Student: The target is a cytoplasmic protein from unclassified Gammaproteobacteria: MTEKELPEINMEEDNLYEQTTYTDRKMGSILKLIPINKDGSRDDSRKIIFIGQTQLLTPAGALPINFQMPENSLESSVDQFGEYASKALEEAMKKLEDMRKESESSIIVPNAGDGQPRN

The starting design is a 71-residue minibinder: SDEIYDKLEQLVGGARMVAKIMDGEDAERLLRIADEVEEALESGEDDEEYLRRLAEKASELQLEALMRKAQ

In silico complex, binder last:
């Protein structure tokens, strides 16, 4: 009777970037994302983004670490790469700790007896 | 092979990066294993079984330190 439309995969044209990858072929890469319009011209209303990528080799496999750097040049991104990578790792460790604590929280199922304070 | 040397170079960088967010004995162990791996690389060590054991030790020390920090 009725046919459902299949989902489509469309690019978000107002989120388009020209991407260049810079790598040292060993420790990691920096992605430079220059915002562009659909016709390929630069979109000056959006800022250039630098994303660092590296990985840790663990017994369970490679752990990817990705982090946006608020730098405005490739040179400063290279200079600050290690510091942002360490910050990203520390934030990931805090997130894992928070998730573990939530799963270990026994549980409070009901709030029926806690009543709001009165008077 | 060149693959194990590339892996060991990454492990030196990883151990030093993890050591930056550790303190005490974990930071010291990570810096020592990074130095041991770096010495093997600089000396041209070519015993592949030894190099693989060294890589395993470095990666295990990194994981153990991360697990202790998450407690």
């Amino acid at each position: 009777m009725t046919e459902k439309e299949l989902p489509e995969i469309n690019m978000e044209e107002d989120n388009l970037y020209e991407q260049t990858t810079y790598t040292d072929r060993k420790m990691g890469s920096i992605l430079k994302l220059i915002p562009i319009n659909k016709d390929g011209s630069r979109d000056d209303s959006r800022k250039i983004i630098f994303i660092g990528q590296t990985q840790l080799l663990t017994p369970a496999g490679a752990l990817p670490i990705n982090f946006q750097m608020p730098e405005n040049s490739l040179e400063s991104s290279v200079d600050q790469f290690g510091e942002y990578a360490s910050k990203a790792l520390e934030e990931a460790m805090k997130k894992l700790e928070d998730m573990r604590k939530e799963s270990e929280s026994s549980i409070i199922v009901p709030n029926a007896g806690d009543g709001q304070p009165r008077n | 092979s060149d693959e194990i040397y590339d892996k060991l170079e990454q492990l030196v960088g990883g151990a030093r990066m993890v050591a930056k967010i550790m303190d005490g004995e974990d930071a010291e162990r990570l810096l020592r294993i990074a130095d041991e791996v770096e010495e093997a690389l600089e000396s041209g060590e070519d015993d592949e079984e030894y190099l693989r054991r060294l890589a395993e030790k470095a990666s295990e020390l990194q994981l153990e330190a991360l697990m202790r920090k998450a407690q």

Where do they meet?

Tutor: Binder helices 1 and 3 lie against the target's strand residues Q55 to L57, loop residues K26, T58 and P59, and a helical stretch from E83 to R100. The site mixes nonpolar side chains with charged ones. All structures and binding effects here are computed estimates, untested by experiment.

Student: Can the binder substitution V37I, in helix 2, be regarded as beneficial for engaging the target?

Tutor: No, it is predicted to be inconsequential. Neither side chain makes steady contact with the target, so the starting design remains the running best.

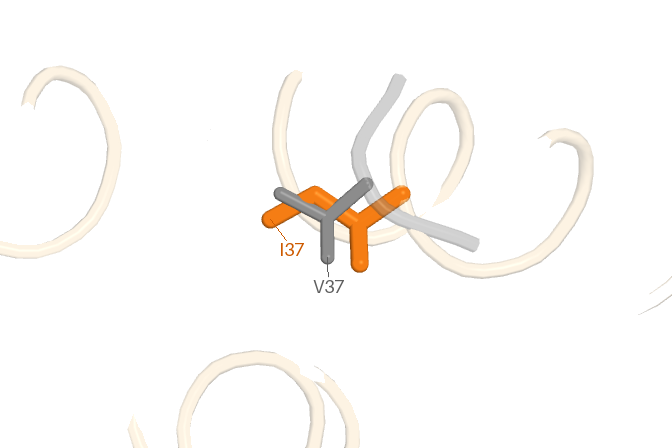
V37I, with no target residue near enough to draw; close-ups show old side chains in gray, new ones in orange and target residues in blue. In every panel, a dashed line is a polar contact in that particular model; a bond that most other predictions lack is treated as absent in the text.

Student: Is the variant with Q10G, L11Y and I21Y, all in helix 1, an upgrade or a downgrade?

Tutor: A large predicted downgrade. Binder Q10 hydrogen-bonds to target Q55 and joins binder L11 against target L57, while binder I21 rests on target L89 and E90. The variant has no reliable placement. Glycine can weaken a helix and tyrosines may crowd the interface, but no single culprit is identifiable.

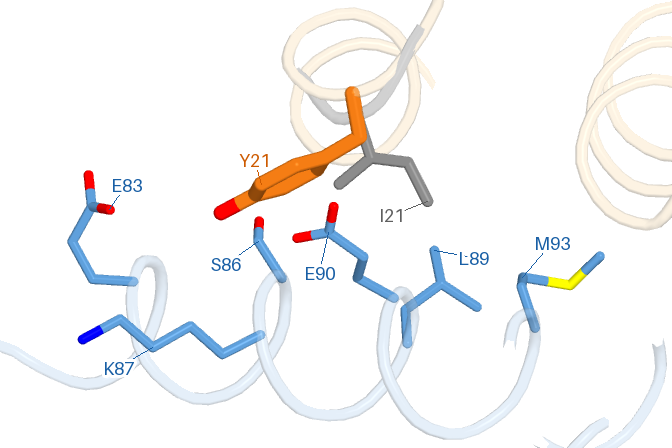
I21Y, overlaid on the earlier pose, near target S86, L89, E90 and M93.

Student: How does L11M alone fare against the running best?

Tutor: Much worse in the prediction. Binder L11 lies against target L57, and with methionine no dependable pose emerges. Both are nonpolar, so leucine's compact, branched shape may be what matters.

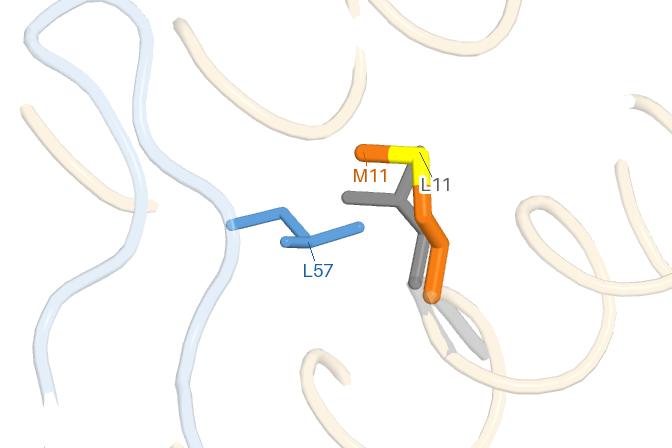
L11M, overlaid on the earlier pose, beside target L57.

Student: Is E60Q, in helix 3, beneficial?

Tutor: No, it is predicted to be strongly detrimental. Binder E60 only grazes target P59, yet removing its charge leaves the pose uncertain. The contacts do not explain this.

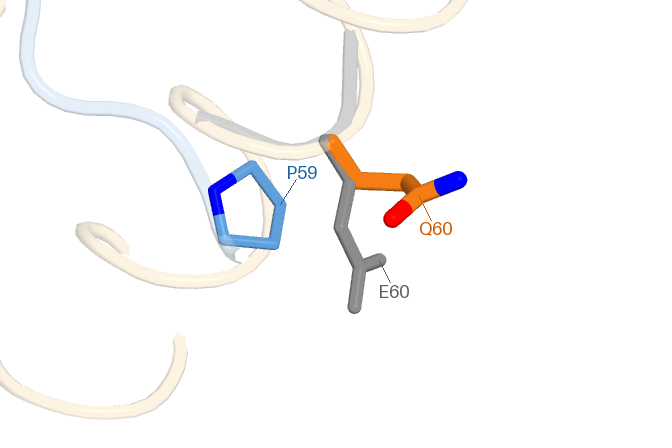
E60Q, overlaid on the earlier pose, beside target P59.

Student: Is E9W with S59Y and L66I an upgrade or a downgrade?

Tutor: A steep downgrade in modeled binding. Binder E9 forms a salt bridge with target K26, binder S59 sits against target T58 and P59, and binder L66 meets target L89 and M93. The variant has no convincing pose. Lost charge pairing, crowding or isoleucine's different branching could each contribute.

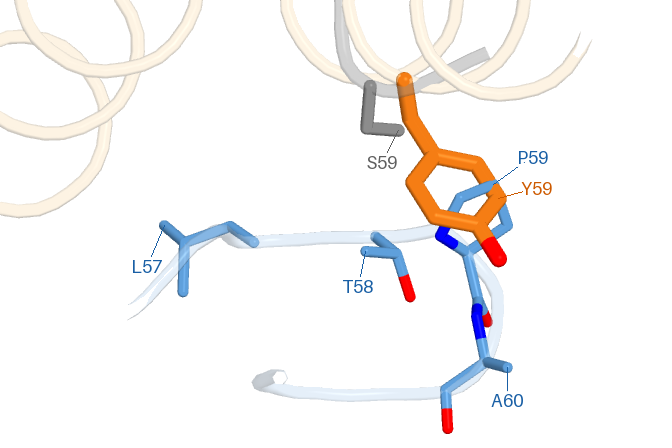
S59Y, overlaid on the earlier pose, near target L57, T58, P59 and A60.

Student: How does E9T with Q62L and L66I fare?

Tutor: Far worse, by prediction, again without a trustworthy pose. Binder Q62, in helix 3, only brushes target L56 and L57. This variant and the previous one both remove E9's charge and carry L66I, but neither isolates a cause. The starting design stays.

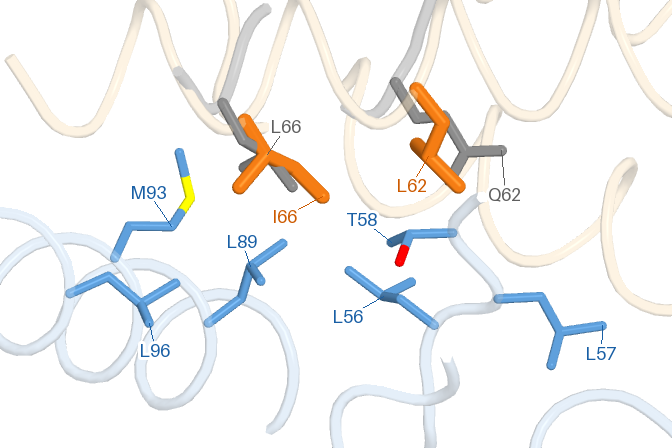
L66I and Q62L near target L56, L57, L89 and M93.

Student: Can M17L, K20R and A70I together be regarded as beneficial?

Tutor: Yes, they are predicted to help, and this becomes the running best. In helix 1, binder L17 keeps methionine's contacts with target A85 and S86, trading target L56 for M27 and L89. Binder R20 retains the salt bridge to target E83 and adds a hydrogen bond to target S86, as arginine's broad charged tip allows. In helix 3, binder I70 keeps the backbone hydrogen bond to target R100 and reaches target M93 and E97.

Elsewhere, binder E60 settles against target P59, and binder L66 leaves target L89. Fuller packing and the added hydrogen bond plausibly help, but the credit belongs to the group.

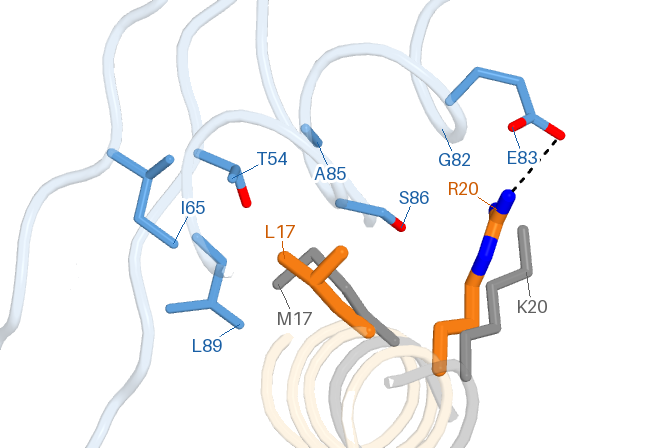
M17L and K20R near target G82, E83, A85, S86 and L89.

Student: Is K7L, in helix 1, an upgrade or a downgrade?

Tutor: Neither; a predicted sideways move, and it is not kept. In this design, either side chain only skims target L57, so leucine probably has little to bury.

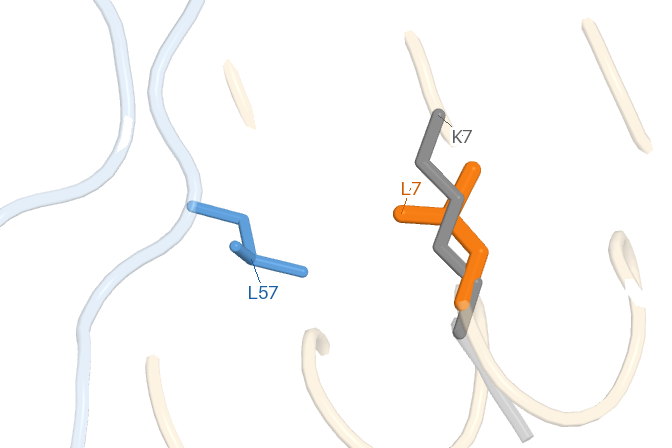
K7L beside target L57.

Student: How does Q10K fare?

Tutor: About equally in the prediction. Binder Q10 now lies against target Q55 and L57, whereas lysine touches only the latter. Its hydrocarbon stem may provide enough packing. The running best is unchanged.

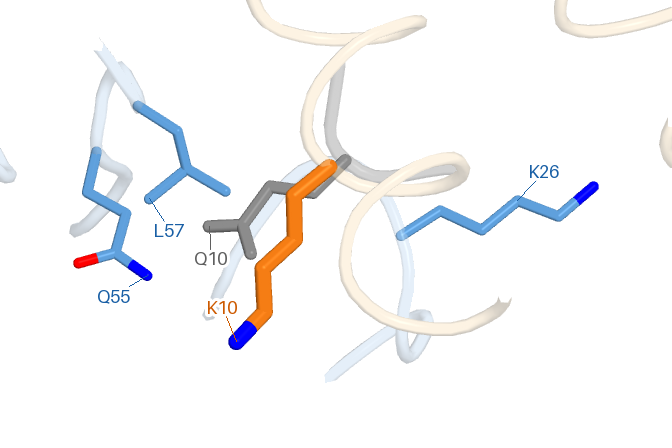
Q10K near target K26, Q55 and L57.

Student: Is E60Q beneficial on this running best?

Tutor: No, it is predicted to be inconsequential, and is not kept. Contact with target P59 merely loosens. The same substitution was very costly in the starting design, so the interface may now be more tolerant.

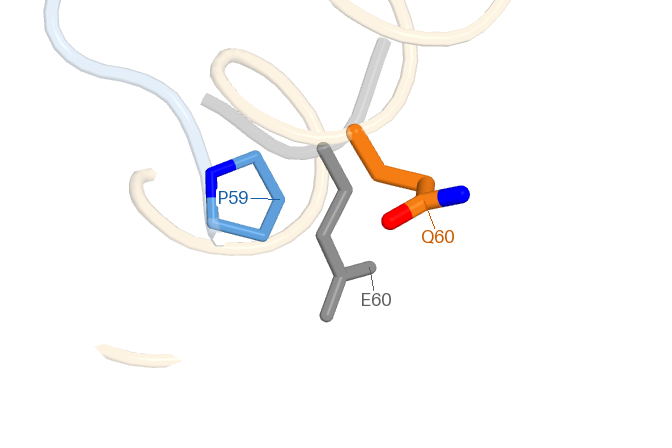
E60Q beside target P59.

Student: Is I21T an upgrade or a downgrade?

Tutor: A major predicted downgrade. Binder I21 covers target S86, L89 and E90, while the smaller, more polar threonine reaches only S86. The binder also loses R20's salt bridge to target E83 and E60's packing on target P59. Isoleucine's nonpolar shape seems to steady more than its immediate neighborhood.

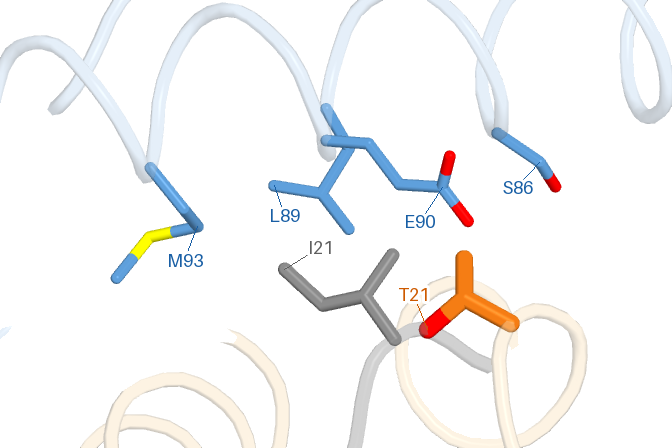
I21T near target S86, L89, E90 and M93.

Student: How does E9L with Q10R and E60Q fare?

Tutor: Better, by prediction, and it becomes the running best. Binder E9 was packing against target K26, by now without a salt bridge; leucine lies along both target R25 and K26, whose long stems offer nonpolar surface. Binder R10 keeps target L57 but not Q55, and binder Q60 stays on target P59.

Binder D6 gains a salt bridge to target R25, and binder V12 meets target K26. Against that, binder R16 comes near the like-charged K26, and binder L17 leaves target M27. Since E60Q alone was neutral here, the helix 1 pair is the likelier source of the gain.

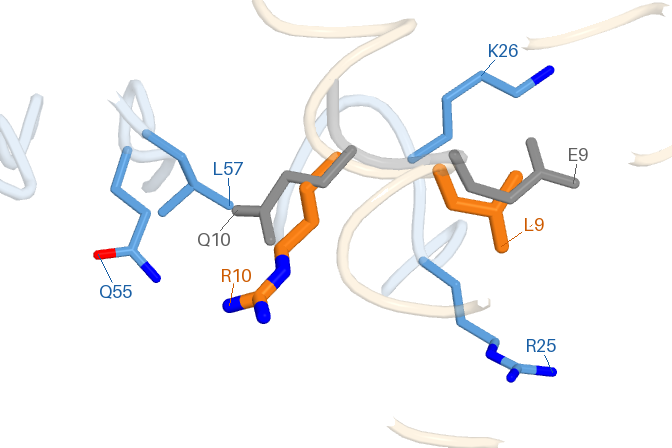
Q10R and E9L near target R25, K26, Q55 and L57.

Student: Can Q62I be regarded as beneficial?

Tutor: Yes, modeled binding improves, making this the running best. Like glutamine, isoleucine only grazes target L56 and L57, though it also brushes target T58. The clearer changes are indirect: binder R10 hydrogen-bonds to target Q55, and binder L66 packs against target L56. A nonpolar residue here may seat the helices better against the strand.

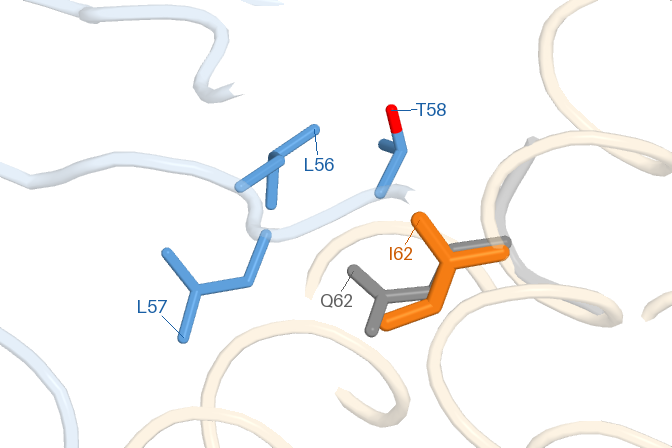
Q62I near target L56, L57 and T58.

Student: Is L17F with R20Q and S59H an upgrade or a downgrade?

Tutor: A large predicted downgrade, with no reliable pose. Binder L17 fits against target A85, S86 and L89; binder R20 engages target G82, E83 and S86; and binder S59 adjoins target T58 and P59. Rings at 17 and 59 may crowd those spots, and glutamine cannot form a salt bridge, but these effects are not separated.

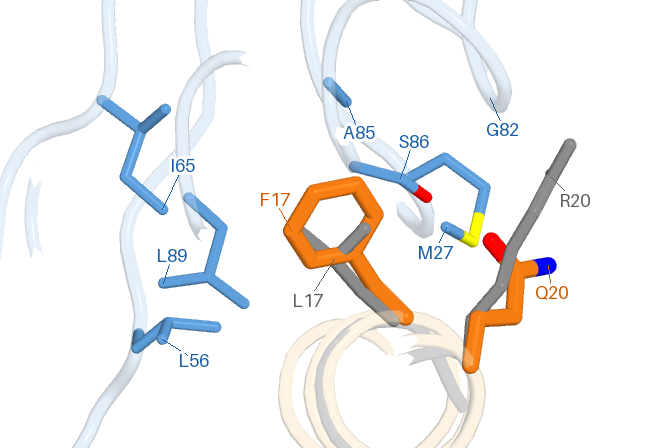
L17F and R20Q, overlaid on the earlier pose, near target G82, A85, S86 and L89.

Student: How does L17F with R20Y and L63M fare?

Tutor: Worse in the prediction. Binder F17 adds target M27 and L56 to its contacts, but binder Y20 only packs on target S86, giving up the hydrogen bond, target G82 and the salt bridge to target E83. In helix 3, binder M63 keeps target T58 and P59 but loses A60. Binder I21 also leaves target S86, and binder Q71 loses its backbone hydrogen bond to target R100. Whatever the phenylalanine offers, it apparently cannot offset the rest.

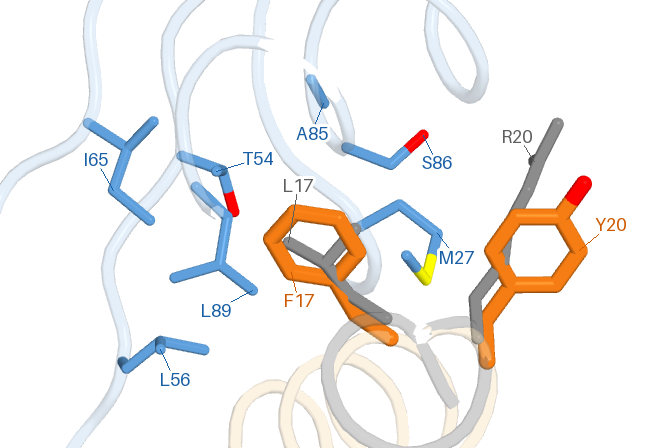
L17F and R20Y near target M27, L56, A85, S86 and L89.

Student: Are R10K, R20Q and L63H together beneficial?

Tutor: No, they are predicted to be inconsequential, and are not kept. Binder K10 holds target L57 but loses the hydrogen bond to target Q55. Binder Q20 keeps only the hydrogen bond to target S86, and binder H63 touches only target P59, which binder S59 and Q60 leave. The contacts do not explain why these losses cost so little, but the salt bridge to target E83 appears dispensable here.

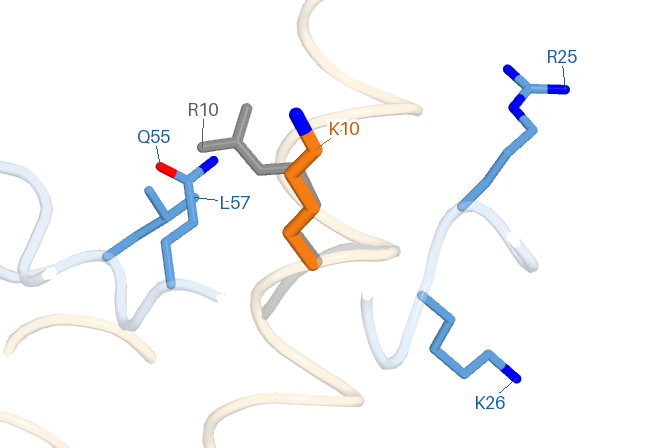
R10K near target R25, K26, Q55 and L57.

Student: Which design is best overall?

Tutor: The one carrying E9L, Q10R, M17L, K20R, E60Q, Q62I and A70I. It has a confidently modeled interface and is predicted to bind far better than the start: SDEIYDKLLRLVGGARLVARIMDGEDAERLLRIADEVEEALESGEDDEEYLRRLAEKASQLILEALMRKIQ

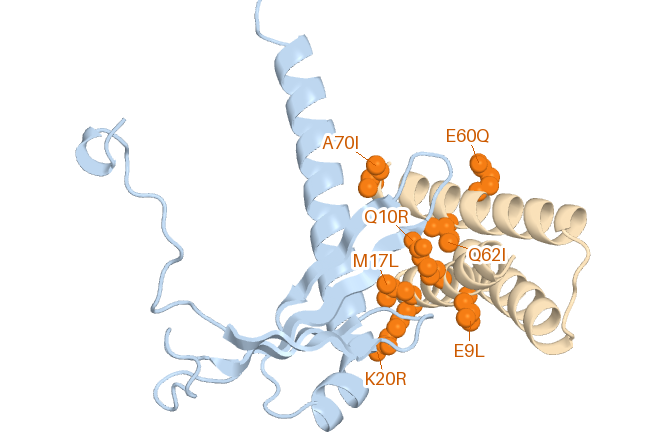
The final complex, with the target in pale blue, the binder in pale orange and side chains that differ from the start as orange spheres.

Student: What does this target want from a binder?

Tutor: The predictions favor well-fitted aliphatic side chains. Single substitutions support binder L11 against target L57, binder I21 against target L89 and E90, and binder I62 beside the target strand. Support for binder L9 along target R25 and K26, binder L17 at target A85 and L89, and binder I70 at target M93 and E97 comes only from combinations.

Polar positions look more flexible. Binder position 10 accepts glutamine, lysine or arginine against target L57, and position 20 suits a hydrogen-bond donor for target S86, such as arginine or glutamine. Binder positions 7 and 37 show little preference among the residues tried.

The predictions argue against methionine at binder position 11 and threonine at 21. They also suggest caution with rings at 17 or 59 and isoleucine at 66, although those appear only alongside other substitutions.